User: The target is a DUF4440 domain-containing protein from Bacillota, or possibly one domain of it: MKEKILTLEKNLYKLEYISNKEWLEKIIDNNFSECGKSGYLFYKKDTIESLLECTEDRPIKIYNYEYKKIDEKTYLVHYITKSQDKIYYRTSIWINNLELKLLYHQATEFHEKIDLIEY

The starting design is an antibody Fv: VH: EVKLVESGGGLVQPGGSLKLSCAASGIDFSKSKMSWVRQTPEKRLEWVAYINSASRLIYYPDTVKGRFTISRDNAKNSLYLQMSSLRSEDTAMYYCAREWFDPDTIYKDAVWGAGTTVTVSS VL: DIQMTQSPSSLSASLGGKVTITCKASQDVKKKLAWYQHKPGKGPRLLIQYTDLLQPDIPSRFTGSGSGRDYSFSISNLEPEDIAIYYCLQKYGENTFGGGTQLEIK

Predicted complex (target, then binder):
């Protein structure tokens, strides 16, 4: 499960996957929400529309990946991404009800000094 | 400086076809999400088609699905609406619209043309 | 489809006055609601997005509020240029407009 979720998180930065509406509809939960640097909540429709605008791989690598099973169906992951001059601490919640789906994502600008270990 | 200009409207018989065009200038058309919206004689606004910048996301309401086709030519900064099997209820002023949604920035400008009239009448 | 019920269908008010227009959605639209102004011979103009986010170059006398299914739009200190039809638009599901409100100034 740990590696399966890591692979899914990586695929959300690859044009091959994020240009595929059917794949996005499948892996994003209908109750999905996220909040990033804009400070606004975005929902499944917003996220899919934004990802479908991408024309190239998102140039983001996953660092310091952490995985925790919270209960029988719920998984919490944390990781760090670097974009331009900024580092973001990211949190995702995945739910495995018959199918594994992304339920929540948070990105927060990260200010601590830390050694980045690529996964 | 920012301008959307619709053309191709006119009088057409029921069951006929018409192709609307929209020429864009003063915007980055290749990064723009585009829609067609119509205003009926009763002054109701109805969304009739949407296309994203890469033509990978296209939506129609059920009222026009299968009869209308939205398309774009990013090299010509042009948006199109092919209308077929036209009905009297398709009579409206048709607007070309740019919507810019970016989760990292608020909409800067929603841009609409002045419209082109389509009349479907015997 | 998410239905938008806009009220009233027409309004008449005095210069310098205040008017309020409401839209009720058939389901929660998560504050993804916009307000448009439409004048004859021109395309619609976006005034407010995300319930209360005023667009650039729009005067602060235009305000919006609401949550869930219930949304309001107000114009204070009415000016002659405010004569128009006003529409709400929900953007949570497939875009649907309210029925419109004709504003007249007496």
């Amino acid at each position: 499960m740990k590696e399966k979720i890591l692979t899914l998180e990586k695929n959300l930065y690859k044009l091959e996957y994020i240009s595929n509406k059917e794949w996005l509809e499948k892996i994003i939960d209908n109750n999905f929400s996220e909040c990033g640097k804009s400070g606004y909540l975005f929902y499944k429709k917003d996220t899919i529309e934004s990802l479908l605008e991408c024309t190239e791989d998102r140039p983001i690598k996953i660092y310091n990946y952490e995985y925790k099973k919270i209960d029988e169906k719920t998984y919490l992951v944390h990781y760090i991404t670097k974009s331009q001059d900024k580092i973001y601490y990211r949190t995702s919640i995945w739910i495995n009800n018959l199918e594994l789906k992304l339920l929540y994502h948070q990105a927060t600008e990260f200010h601590e000094k830390i050694d980045l270990i690529e996964y | 400086e920012v301008k959307l200009v619709e053309s191709g409207g006119g009088l057409v018989q029921p069951g006929g076809s018409l192709k609307l065009s929209c020429a864009a200038s003063g915007i980055d058309f290749s990064k723009s999400k585009m829609s067609w919206v119509r205003q009926t004689p009763e002054k109701r606004l109805e969304w009739v088609a949407y296309i994203n910048s890469a033509s990978r996301l296209i939506y129609y309401p059920d009222t026009v699905k299968g009869r209308f086709t939205i398309s774009r030519d990013n090299a010509k900064n042009s948006l199109y609406l092919q209308m077929s099997s036209l009905r009297s209820e398709d009579t409206a002023m048709y607007y070309c619209a740019r919507e810019w949604f970016d989760p990292d920035t608020i909409y800067k400008d929603a841009v609409w043309g002045a419209g082109t009239t389509v009349t479907v009448s015997s | 489809d998410i239905q938008m019920t806009q009220s009233p269908s027409s309004l008449s008010a005095s210069l310098g006055g205040k008017v309020t227009i409401t839209c009720k959605a058939s389901q929660d639209v998560k504050k993804k609601l916009a307000w448009y102004q439409h004048k004859p011979g021109k395309g619609p103009r976006l005034l407010i997005q995300y319930t209360d986010l005023l667009q650039p170059d729009i005067p602060s006398r235009f305000t919006g509020s609401g949550s869930g299914r219930d949304y309001s739009f107000s114009i204070s200190n009415l000016e002659p240029e405010d004569i128009a039809i006003y529409y709400c638009l929900q953007k949570y599901g497939e875009n649907t407009f309210g029925g419109g409100t004709q504003l007249e100034i007496k």

How does it sit on the target?

Advisor: The modeling gives it no reliable placement. All structures here are computed, so every binding effect is a prediction rather than a measurement. H: and L: mark the antibody's heavy and light chains, each numbered sequentially, and unprefixed residues belong to the target. Each trial is compared with the parent sequence, the leading design at that point.

User: What happens with H:Lys108 to Ser and H:Ala110 to Val in CDR-H3, plus L:Lys91 to Glu in CDR-L3?

Advisor: None of the original residues has a known partner. The variant ties with the parent sequence in silico and is not kept. Its placement stays uncertain, so the shift toward negative charge cannot be tied to any contact.

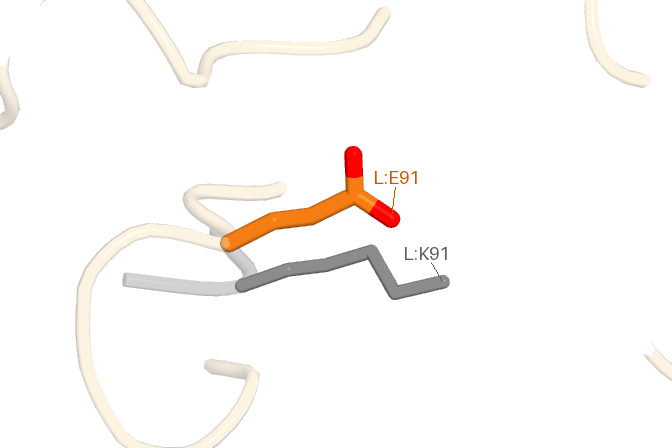
L:Lys91 to Glu is shown with the old side chain gray and the new one orange; target residues would be blue, but none is close enough to draw. Dashes in these pictures mark polar contacts in a single prediction; some don't hold up in repeat predictions, and the text doesn't count them.

User: And H:Asp104 to Ser, in CDR-H3?

Advisor: The aspartate has no dependable contacts to compare. In silico the result is about level, so the parent sequence stands. The small, neutral serine grazes Ser38 in a target loop, apparently too lightly to matter.

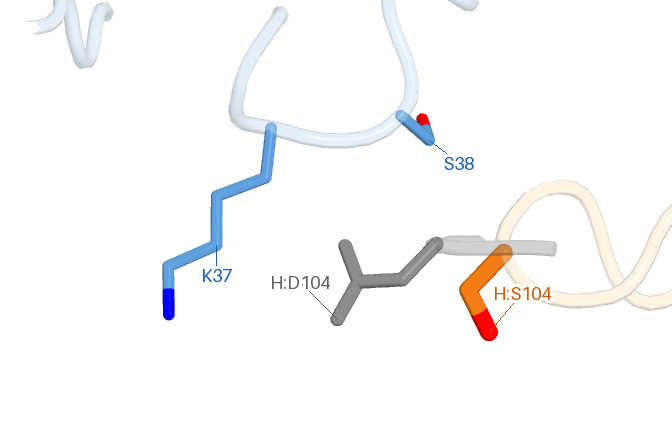
H:Asp104 to Ser is shown beside target Lys37 and Ser38.

User: What about H:Ser53 to Tyr with H:Arg56 to Leu, both in CDR-H2?

Advisor: Neither starting residue can be placed against the target. The pair underperforms in silico and is dropped. Both substitutions add hydrophobic surface, but the pose remains unresolved and neither can be blamed individually.

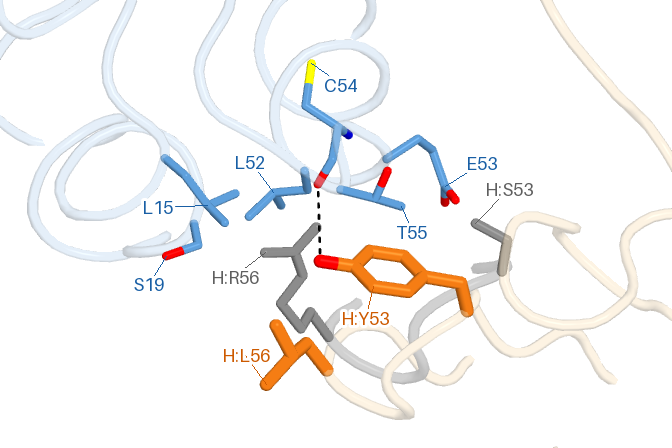
H:Ser53 to Tyr and H:Arg56 to Leu appear with target Leu15, Ser19 and Leu52 through Thr55.

User: How do H:Tyr59 to Arg in CDR-H2 and L:Tyr50 to Trp in CDR-L2 fare?

Advisor: What the tyrosines touch is unknown. This variant underperforms the parent sequence in silico, so both stay. It adds a charge and a larger ring, but yields no trustworthy contacts to explain the decline.

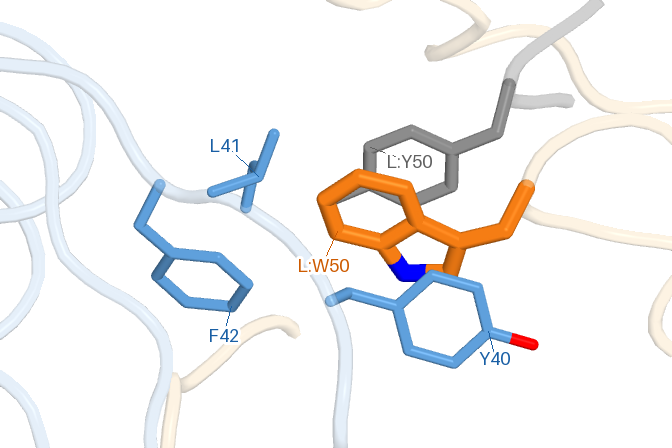
L:Tyr50 to Trp is drawn with target Tyr40, Leu41 and Phe42.

User: What does H:Lys33 to Asn do in CDR-H1?

Advisor: The lysine has no established partner. Its replacement underperforms in silico and is set aside. Asparagine is shorter and uncharged, but with the antibody still unplaced, the cause is unclear.

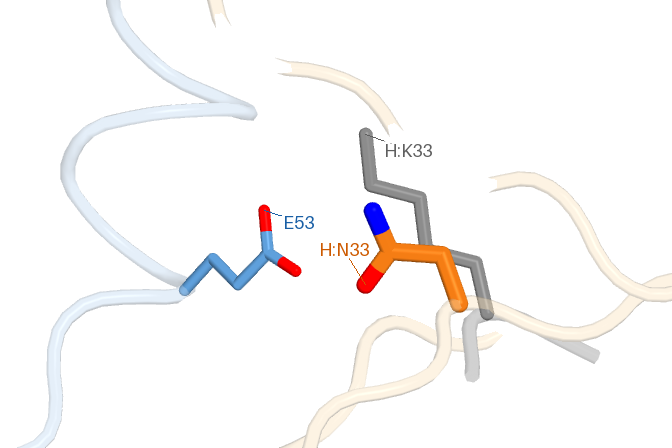
H:Lys33 to Asn is shown near target Glu53.

User: And H:Arg56 to Phe by itself?

Advisor: The arginine's contacts are still undefined. In silico, phenylalanine underperforms it and is not adopted. No clear pose emerges, but both variants with a hydrophobic residue here do worse, suggesting that arginine's charge or hydrogen bonding is useful.

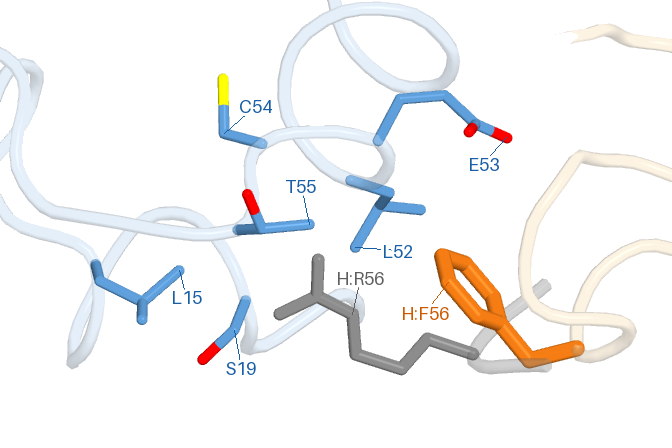
H:Arg56 to Phe appears with target Leu15, Ser19 and Leu52 through Thr55.

User: What about L:Lys32 to Gln, in CDR-L1?

Advisor: This lysine also lacks an assignable partner. The substitution outperforms the starting design in silico and enters the parent sequence. The antibody now has a credible placement, with L:Gln32 hydrogen bonding to Asp46 on a target helix. Lysine could also pair with aspartate, so the shorter amide may simply fit the geometry better.

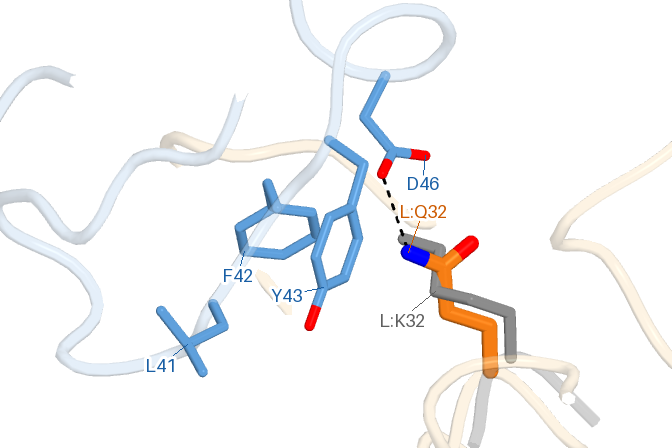
L:Lys32 to Gln is shown with target Leu41, Phe42, Tyr43 and Asp46.

User: How does H:Tyr59 to Phe compare?

Advisor: The tyrosine brushes target Lys21 and Glu49. The two designs come out about even in silico, and tyrosine stays. Phenylalanine rests against Glu49, and the tie suggests that the hydroxyl contributes little.

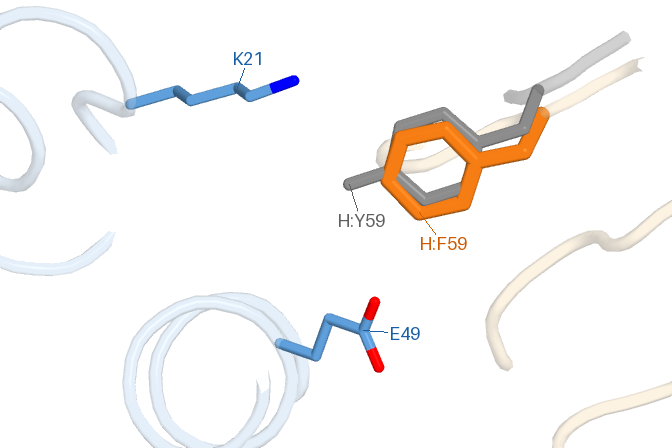
H:Tyr59 to Phe is drawn beside target Lys21 and Glu49.

User: What follows from H:Ser53 to Asp, L:Leu53 to Val in CDR-L2 and L:Tyr92 to Leu in CDR-L3?

Advisor: H:Ser53 hydrogen bonds to target Glu53, L:Leu53 skims Tyr40, and L:Tyr92 lies against Tyr43. The combination underperforms by a wide margin in silico and is discarded. The defined pose is lost. Aspartate could repel Glu53, and leucine gives up a contact between aromatic residues, but the trial cannot separate the three effects.

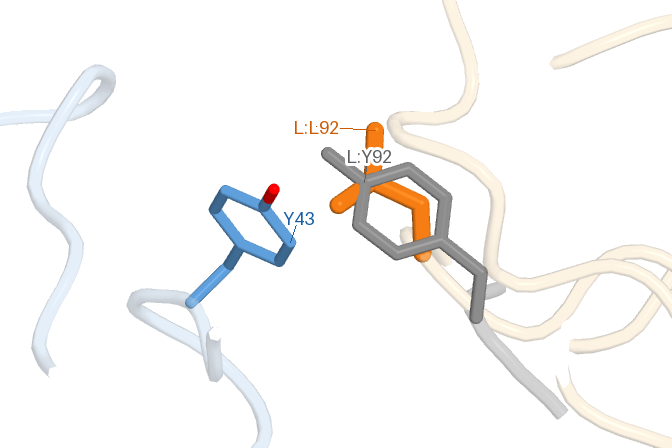
L:Tyr92 to Leu is shown against target Tyr43.

User: And H:Pro103 to Lys, in CDR-H3?

Advisor: The proline contacts target Phe42, Asp46 and Ser50, and makes a backbone hydrogen bond to Ser38. Lysine outperforms it in silico and is carried forward. It keeps that bond, lies along Phe42, Thr47 and Ser50, and forms a salt bridge with Glu34 on a target strand. Its reach probably helps: the hydrocarbon portion maintains packing while the charged tip finds an acidic partner.

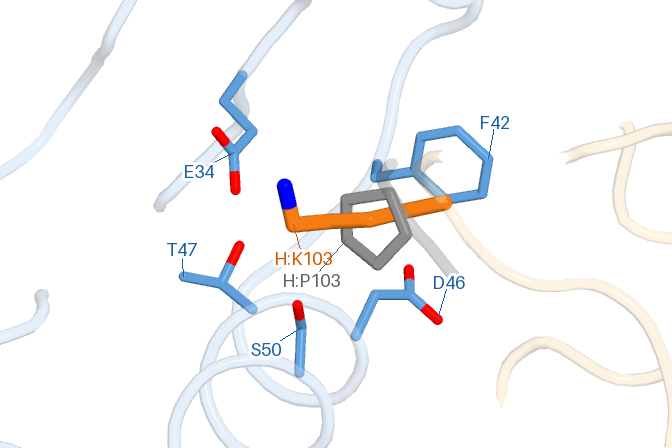
H:Pro103 to Lys appears with target Glu34, Phe42, Asp46, Thr47 and Ser50.

User: What does L:Leu53 to Ile do?

Advisor: The leucine only skims target Tyr40. There is no appreciable change in silico, so the parent sequence remains. Isoleucine sits more fully against the ring, but that contact alone seems to add little.

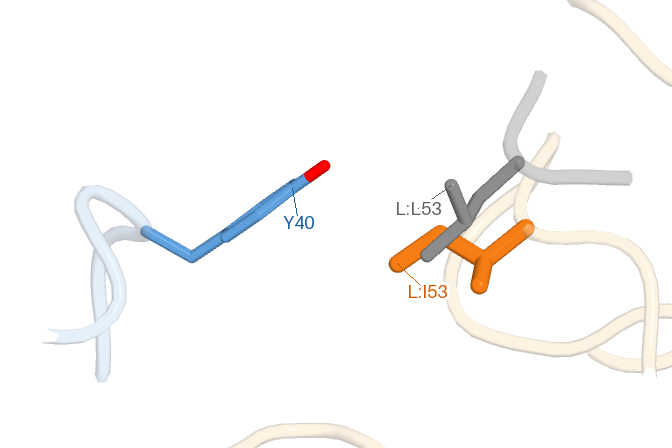
L:Leu53 to Ile is shown next to target Tyr40.

User: And H:Ala54 to Leu, in CDR-H2?

Advisor: The alanine makes no consistent contact with the target. This variant roughly matches the parent sequence in silico and is not retained. The longer leucine reaches target Glu53 and Thr55, perhaps gaining little because both are polar.

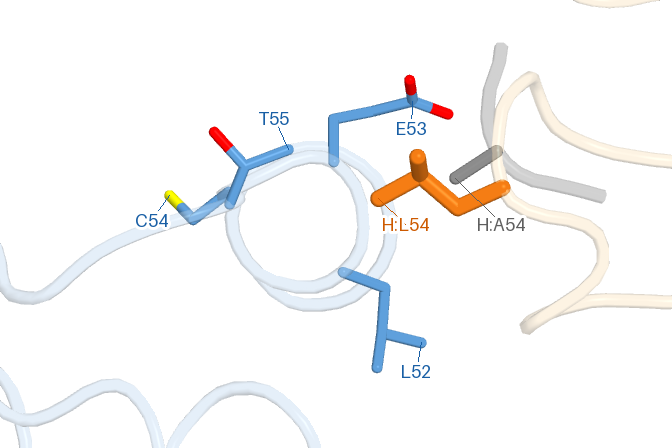
H:Ala54 to Leu is drawn with target Leu52, Glu53, Cys54 and Thr55.

User: What about H:Ala54 to Leu together with H:Lys108 to Arg?

Advisor: Neither original residue touches the target consistently. Together the substitutions outperform the parent sequence in silico, and both are kept. H:Leu54 again meets Glu53 and Thr55, while H:Arg108 has no lasting target contact. Elsewhere, L:Leu53 settles against Tyr40 and L:Lys91 gains a backbone hydrogen bond to Lys45. Since leucine alone ties, the arginine appears to matter, by itself or with the leucine. It may shape CDR-H3, though its contacts offer no explanation.

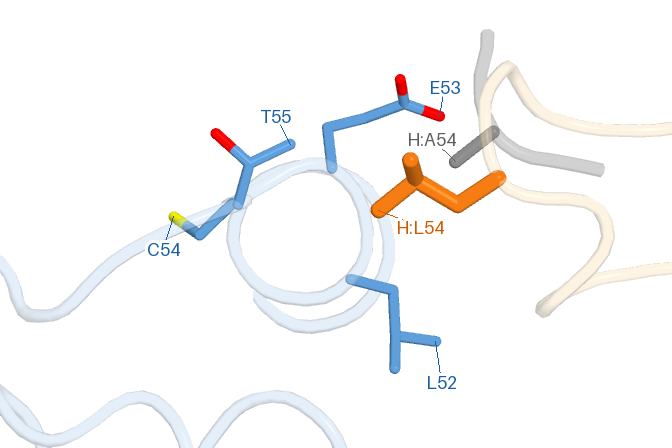
H:Ala54 to Leu is shown among target Leu52, Glu53, Cys54 and Thr55.

User: How do H:Lys33 to Pro, L:Leu53 to Ile and L:Lys91 to Ser fare?

Advisor: H:Lys33 rests against target Glu53, L:Leu53 against Tyr40, and L:Lys91 has its backbone bond to Lys45. In silico the trio outperforms the parent sequence and replaces it. Isoleucine and serine preserve those contacts, proline only grazes Glu53, and H:Asn52 loses a hydrogen bond to Glu53. These contacts do not account for the gain. Proline might stiffen CDR-H1, or serine might ease repulsion near Lys45, but no single substitution can be credited.

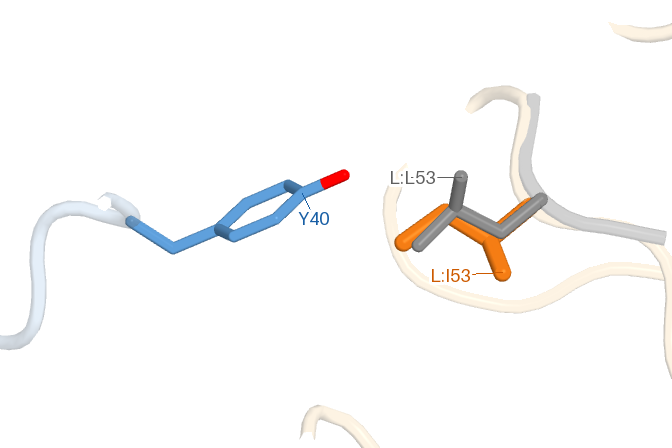
L:Leu53 to Ile appears against target Tyr40.

User: What happens with H:Pro33 to Phe, H:Asn52 to Ile in CDR-H2 and L:Gly93 to Arg in CDR-L3?

Advisor: H:Pro33 grazes target Glu53 and L:Gly93 grazes Lys45, while H:Asn52 contacts Glu53 and hydrogen bonds to the Leu52 backbone. The variant underperforms severely in silico and is dropped.

Phenylalanine meets Glu49 and Glu53, isoleucine meets Leu52 and Glu53, and arginine bonds to the backbone of target Asn30. H:Tyr50 gains packing and a hydrogen bond with Glu49, and L:Asn95 bonds to Lys45. However, the bond from H:Asn52 disappears, and H:Leu54 leaves Thr55. Crowding acidic residues with hydrophobic groups may outweigh the new contacts, though the individual effects are unknown.

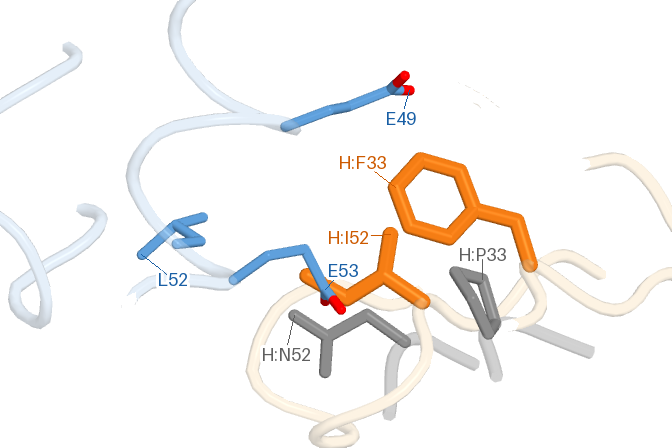
H:Asn52 to Ile and H:Pro33 to Phe are shown with target Glu49, Leu52 and Glu53.

User: And H:Asn52 to Tyr with H:Lys103 to Tyr?

Advisor: H:Asn52 engages Glu53 and the Leu52 backbone, while H:Lys103 holds the Glu34 salt bridge and contacts Ser38, Phe42 and Ser50. The two tyrosines underperform in silico, leaving the parent sequence unchanged.

H:Tyr52 hydrogen bonds to Glu49 and lies against it and Glu53, while H:Leu54 loses Glu53. H:Tyr103 keeps the Ser38, Phe42 and Ser50 contacts and adds packing and a bond to the Asp46 backbone. Losing the salt bridge, the Leu52 bond or both is a plausible cause.

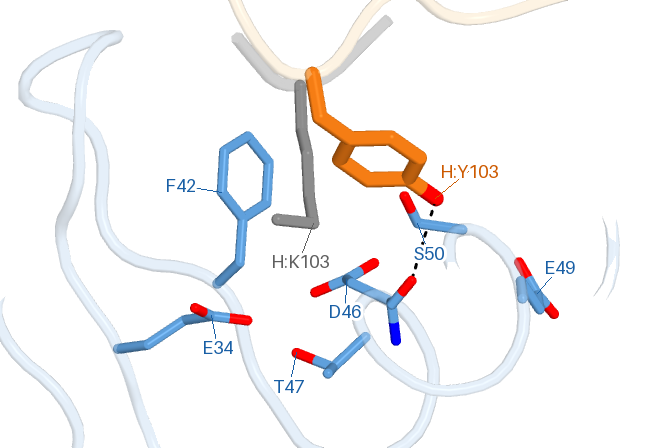
H:Lys103 to Tyr is drawn with target Glu34, Phe42, Asp46, Thr47, Glu49 and Ser50.

User: Which design leads overall?

Advisor: The one carrying H:Pro33, H:Leu54, H:Lys103, H:Arg108, L:Gln32, L:Ile53 and L:Ser91. It far outperforms the starting design in silico and has a confidently predicted interface.

Its sequence is: VH: EVKLVESGGGLVQPGGSLKLSCAASGIDFSKSPMSWVRQTPEKRLEWVAYINSLSRLIYYPDTVKGRFTISRDNAKNSLYLQMSSLRSEDTAMYYCAREWFDKDTIYRDAVWGAGTTVTVSS VL: DIQMTQSPSSLSASLGGKVTITCKASQDVKKQLAWYQHKPGKGPRLLIQYTDILQPDIPSRFTGSGSGRDYSFSISNLEPEDIAIYYCLQSYGENTFGGGTQLEIK

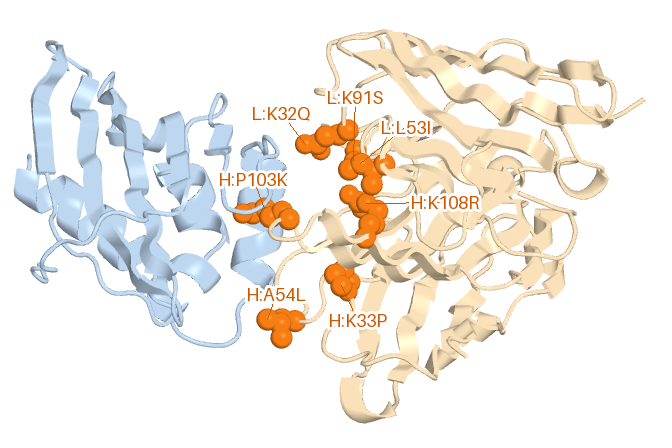
The whole final complex shows the target in pale blue, the antibody in pale orange and side chains differing from the start as orange spheres.

User: What does this target want from a binder?

Advisor: The predictions favor hydrophobic and aromatic cover for the target's aromatic loop. H:Phe101 and L:Tyr50 meet Phe42, H:Ile106 spans Tyr40 and Phe42, L:Ile53 meets Tyr40, and L:Tyr92 and L:Lys30 flank Tyr43.

The substitutions with the clearest individual support pair polar groups with acidic residues: a long, positive side chain at H:103 for Glu34, and a neutral amide at L:32 for Asp46. Backbone bonds link H:Lys103 to Ser38 and L:Ser91 to Lys45.

Around the target's helix end, the predictions favor hydrogen bond donors in CDR-H2. H:Ser53 bonds to Glu53, H:Asn52 to the Leu52 backbone, and H:Arg56 to the backbones of Leu52 and Cys54, with H:Leu54 and H:Leu57 packing alongside.

They disfavor hydrophobic replacements for H:Arg56. On weaker evidence from combined substitutions, they also discourage an acid or large ring at H:53, bulkier residues at H:52, and giving up the ring at L:92 or the charge at H:103. Extra contacts alone do not ensure better predicted binding, so preserve these polar pairings when adding bulk.